User: What surface does my nanobody cover on its target, an ASCH domain-containing protein from Microterricola?

Target: MSFPTVDGLRTMELGHPGSSRTFLNDCVLNGTKRATAGLLSEYVDEGEPWEHVGERMVLVDDDTQPLGTIEITRVEETTFAEVTWEFAAAEGEGYADLAEWRSTHVEFWARSGDTVTDDTPVLCIYFDLISRGGVLHPAG

Starting nanobody: QVQLQESGGGLVQPGGSLRLSCAASGTIVSEVLMGWYRQAPGKERELVASINFKGRTVYAESVEGRFTISRDNVKNTLYLQMNSLKPEDTAMYYCRDYERDSWGQGTQVTVSS

Advisor: It covers a helix bearing the target's Phe23, Asp26 and Asn30, the loop from Gly92 to Tyr95, and a second helix bearing Glu100 and Thr104. Numbering is sequential along each chain, with no antibody scheme. Every structure and outcome here, however plausible, is computed rather than measured.

User: The first trial puts tryptophan in place of the binder's Tyr98, which lies in CDR3 against target Thr22 and Phe23. Does this enhance binding?

Advisor: No, predicted binding falls sharply, and no reliable pose emerges. The double ring may be too bulky beside the helix. The starting design remains the template, the best so far.

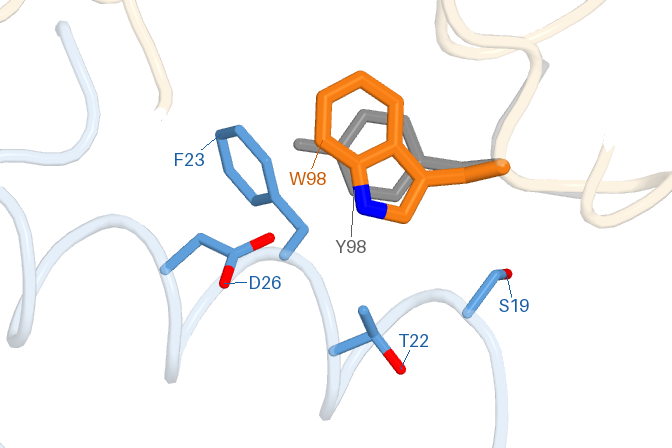
Tryptophan in place of Tyr98 near target Thr22 and Phe23, with the old side chain gray, the new orange and target residues blue. The close-ups each come from a single predicted structure, whose polar contacts are dashed; only those that persist from model to model count as bonds in the text.

User: The binder's Arg56, in CDR2, forms a salt bridge with target Glu100, hydrogen-bonds to Thr104 and the Glu93 backbone, and rests against Gly94 and Tyr95. Is binding worse or better with leucine in its place?

Advisor: Much worse, by prediction, with no dependable placement. Leucine offers neither charge nor side-chain hydrogen bonds, which probably explains the loss.

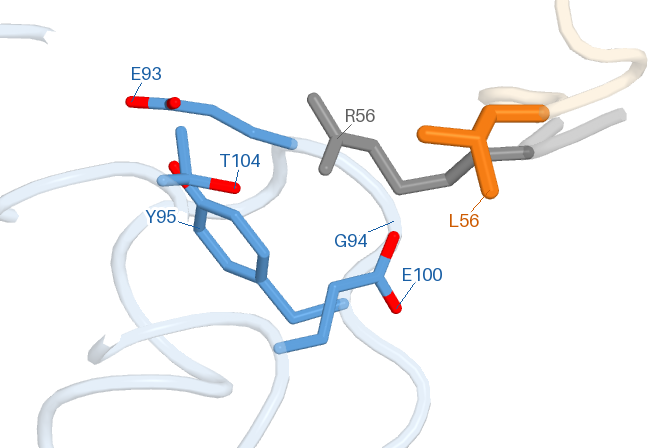
Leucine in place of Arg56, near target Glu93, Glu100 and Thr104.

User: Does phenylalanine in place of that same Arg56 outperform the template?

Advisor: No, it is predicted to underperform badly, and its docking is uncertain. An aromatic ring apparently cannot make up for arginine's polar contacts.

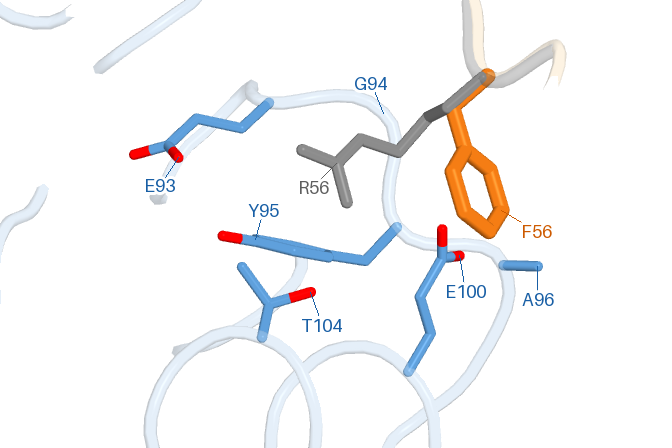
Phenylalanine in place of Arg56, overlaid on the template's pose near target Tyr95 and Glu100.

User: Does arginine in place of the binder's Tyr98, the ring against target Thr22 and Phe23, weaken the interaction?

Advisor: Yes, the modelled interaction weakens greatly, leaving no convincing pose. A flexible, charged chain may pack poorly where a ring sat.

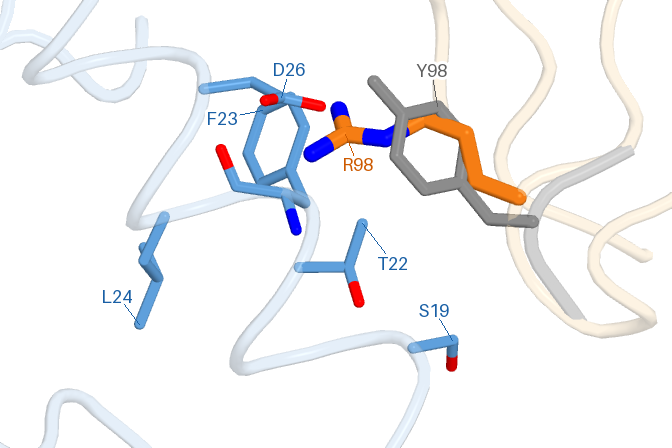
Arginine in place of Tyr98, overlaid on the template's pose near target Thr22, Phe23 and Asp26.

User: Is complex formation favoured or disfavoured by phenylalanine in place of that Tyr98?

Advisor: Favoured, the predictions say, and Phe98 enters the template. The ring still meets target Thr22 and Phe23, although the binder's Arg56 loses its hydrogen bond to target Thr104. Dropping the hydroxyl may avoid the cost of partly burying a polar group.

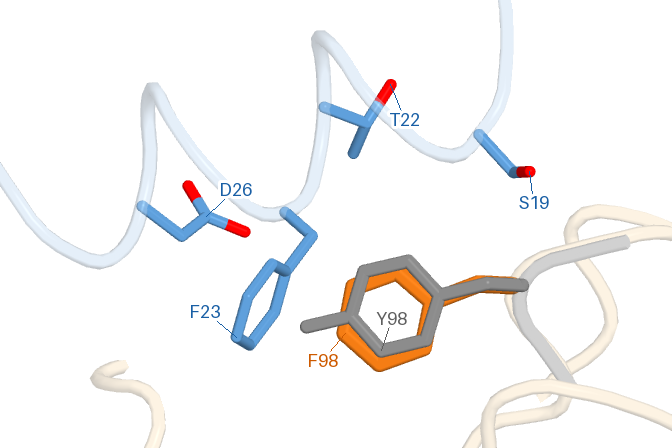
Phenylalanine in place of Tyr98, near target Thr22 and Phe23.

User: This trial puts tryptophan in place of that Phe98 and threonine in place of the binder's Glu99, which grazes target Ser19. Does the pair enhance binding?

Advisor: No, computed binding drops steeply, and the pose is unresolved. Tryptophan already fared poorly alone, but threonine's share cannot be separated.

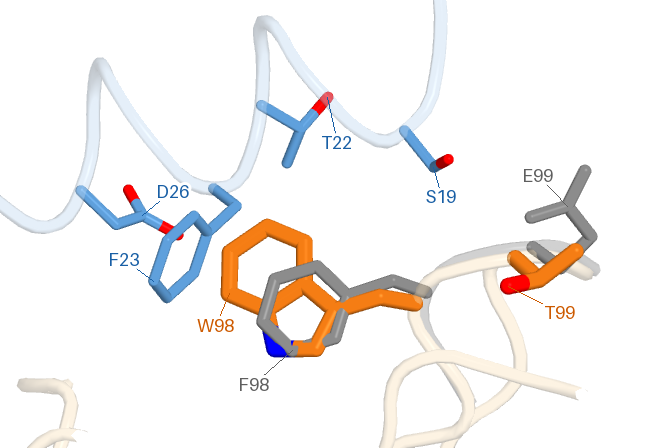
Tryptophan and threonine in place of Phe98 and Glu99, overlaid on the template's pose near target Ser19 and Phe23.

User: Is binding worse or better with only arginine in place of Glu99, beside target Ser19?

Advisor: Far worse in the prediction, with no trustworthy pose. Charge reversal may matter, but glutamate's slight contact does not explain so large a loss.

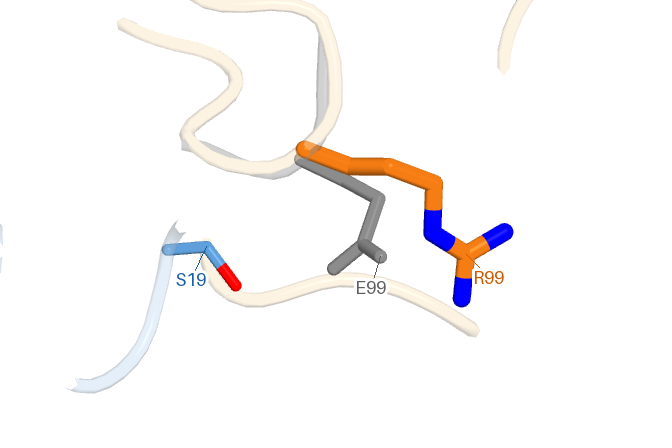
Arginine in place of Glu99, overlaid on the template's pose near target Ser19.

User: The binder's Arg96, in CDR3, makes a salt bridge with target Asp26. Does glutamine in its place outperform the template?

Advisor: No, it is expected to underperform by a wide margin, and it cannot be placed reliably. Neutral glutamine gives up the charge pairing, which may contribute.

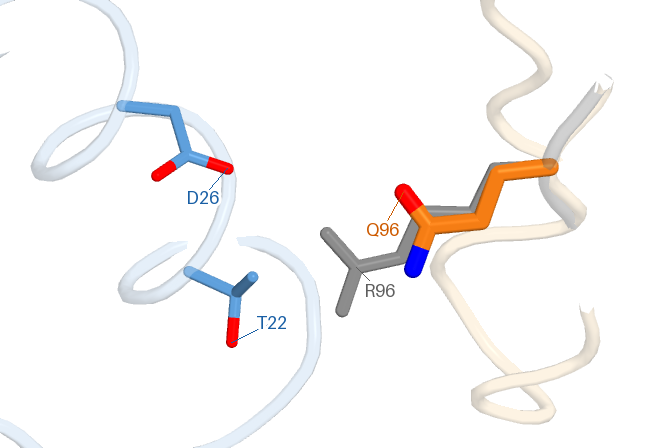
Glutamine in place of Arg96, overlaid on the template's pose near target Thr22 and Asp26.

User: The binder's Tyr59, in CDR2, brushes target Thr32, as its Glu99 does target Ser19. Do lysine in place of Tyr59 and proline in place of Glu99 together weaken the interaction?

Advisor: Yes, the predicted interaction is much weaker, with no clear pose. Proline could distort CDR3, though either substitution might be responsible.

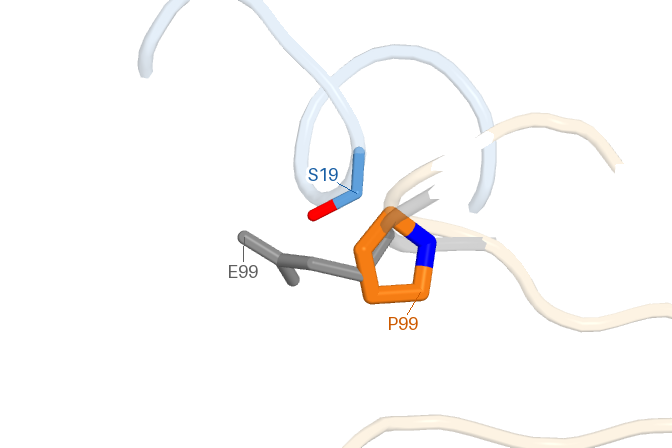
Proline in place of Glu99, overlaid on the template's pose near target Ser19.

User: Is complex formation favoured or disfavoured by glutamine in place of that same Glu99?

Advisor: Strongly disfavoured in the modelling, and the docking is doubtful. Glutamine keeps roughly the shape but, like arginine, removes the negative charge. That charge may therefore matter in a way the contacts do not show.

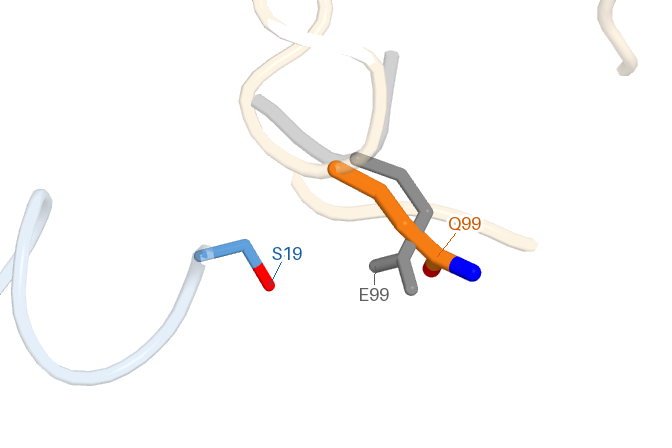
Glutamine in place of Glu99, overlaid on the template's pose near target Ser19.

User: The binder's Thr57, in CDR2, only just reaches target Gly94. Does isoleucine in its place enhance binding?

Advisor: Yes, it enhances predicted binding, and Ile57 joins Phe98 in the template. The contact stays marginal, so it does not explain the gain. Isoleucine, branched like threonine but nonpolar, might steady the stretch carrying the binder's Arg56 and Val58.

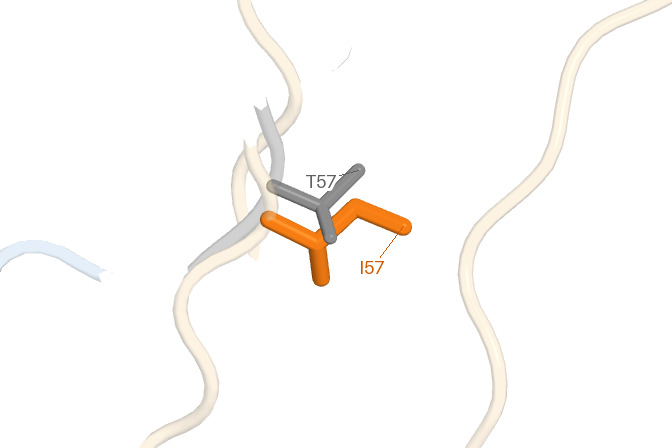
Isoleucine in place of Thr57, with no target residue near enough to draw.

User: On this template, is binding worse or better with glutamine in place of Arg96, still paired with target Asp26?

Advisor: Again far worse by computation, with no credible pose. Ile57 evidently does not rescue this substitution.

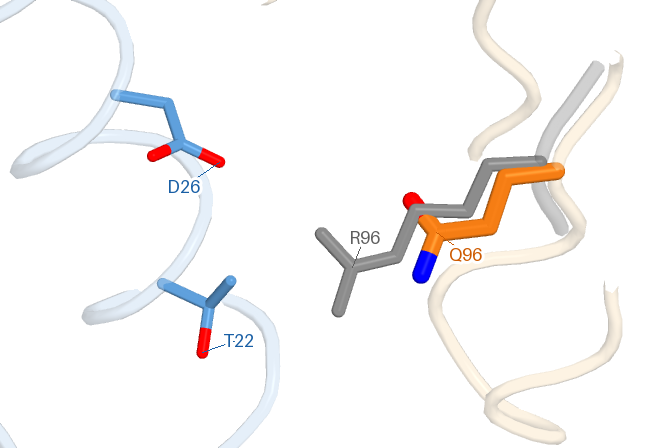
Glutamine in place of Arg96, near target Thr22 and Asp26.

User: Does asparagine in place of that Arg96 outperform the template?

Advisor: No, its predicted binding falls far short. Asn96 keeps no lasting contact with the target, so it seems to surrender the salt bridge without any compensation.

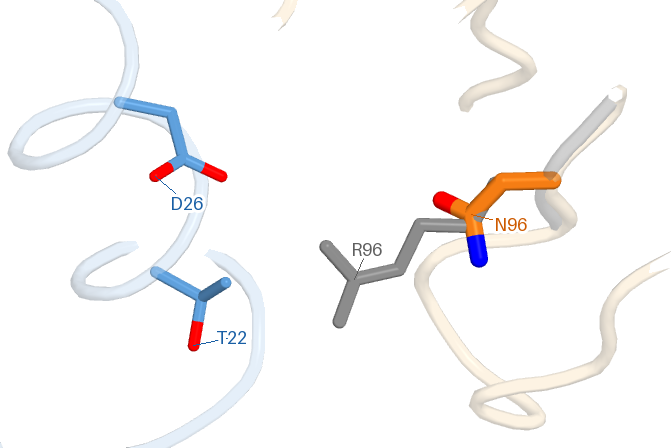
Asparagine in place of Arg96, near target Thr22 and Asp26.

User: In the binder's CDR2, Ser50 now skims target Phe23, while Val58 sits against target Phe23 and Glu93. Do phenylalanine in place of Ser50 and leucine in place of Val58 weaken the interaction?

Advisor: Yes, severely in the model, which settles on no reliable pose. Both side chains grow and may crowd target Phe23, but neither is tested alone.

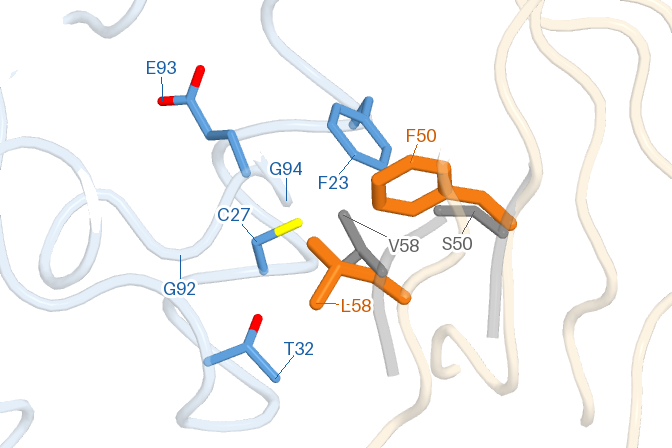
Phenylalanine and leucine in place of Ser50 and Val58, near target Phe23, Thr32 and Glu93.

User: The binder's Tyr59 now has a backbone hydrogen bond with target Thr32, and its Arg96 still pairs with target Asp26. Is complex formation favoured or disfavoured by isoleucine in place of Tyr59 plus histidine in place of Arg96?

Advisor: Favoured, by prediction, and both pass into the template. Ile59 only grazes Thr32, and His96 has no persistent target contact, so the contacts do not explain the gain, and neither substitution can take sole credit. The salt bridge appears dispensable in this combination, so its loss is probably not the whole story for glutamine and asparagine.

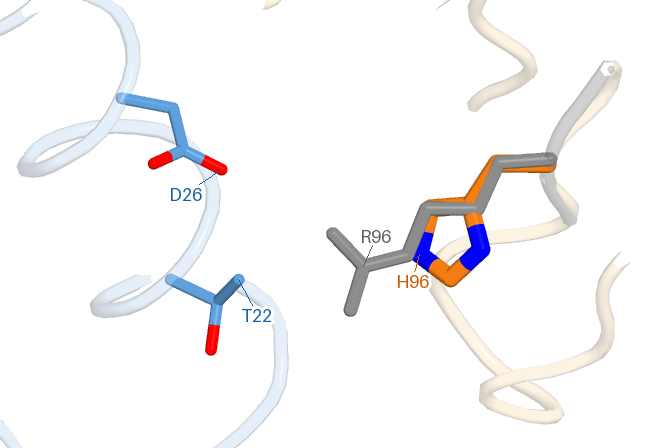
Histidine in place of Arg96, near target Thr22 and Asp26.

User: The binder's Arg56 holds target Glu93 through Tyr95, Glu100 and, once again, Thr104. Does histidine in its place enhance binding?

Advisor: No, expected binding is greatly reduced, and the pose is uncertain. Shorter and mostly neutral, histidine probably cannot span that network, much like leucine and phenylalanine.

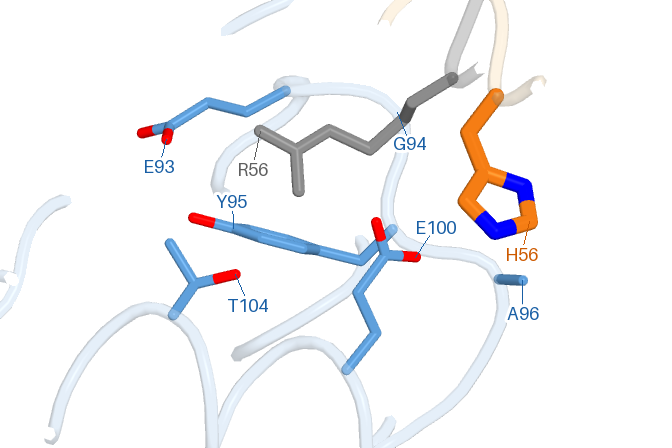
Histidine in place of Arg56, near target Glu93, Tyr95, Glu100 and Thr104.

User: Which design is best overall?

Advisor: The one carrying Ile57, Ile59, His96 and Phe98. Its predicted binding is far better than the starting design's, and its interface is modelled with confidence.

Final nanobody: QVQLQESGGGLVQPGGSLRLSCAASGTIVSEVLMGWYRQAPGKERELVASINFKGRIVIAESVEGRFTISRDNVKNTLYLQMNSLKPEDTAMYYCHDFERDSWGQGTQVTVSS

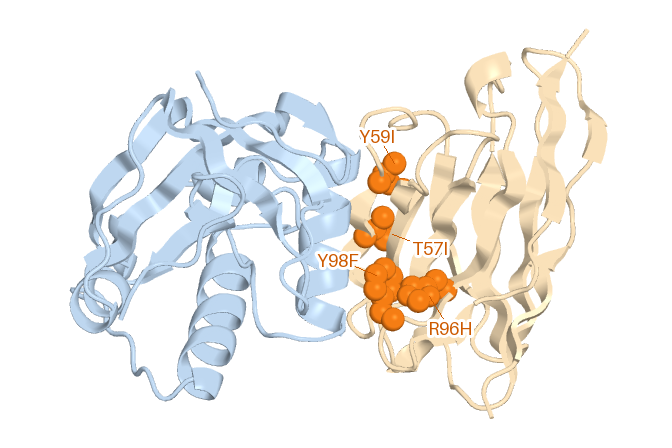
The final complex, with the target pale blue, the binder pale orange and the changed side chains as orange spheres.

User: What does this target want from a binder?

Advisor: The predictions favour nonpolar side chains around target Phe23, supplied by the binder's Leu33, Leu47, Val58 and Phe98, with a plain phenyl ring preferred at 98. They also favour long, positively charged arginine at binder position 56, linking the target's Glu93 loop with Glu100 and Thr104.

The framework contributes too, though no trial varies it. Binder Tyr37 hydrogen-bonds to target Asp26, binder Leu47 and Ala60 meet target Asn30, and binder Glu44 and Arg45 meet target Arg132. Despite little direct contact, the predictions favour keeping the binder's Glu99 and Ile57, and Ile59 together with His96.

They argue against leucine, phenylalanine or histidine at binder position 56, tryptophan or arginine at 98, glutamine or asparagine at 96, removing the acid at 99, and enlarging 50 and 58 together.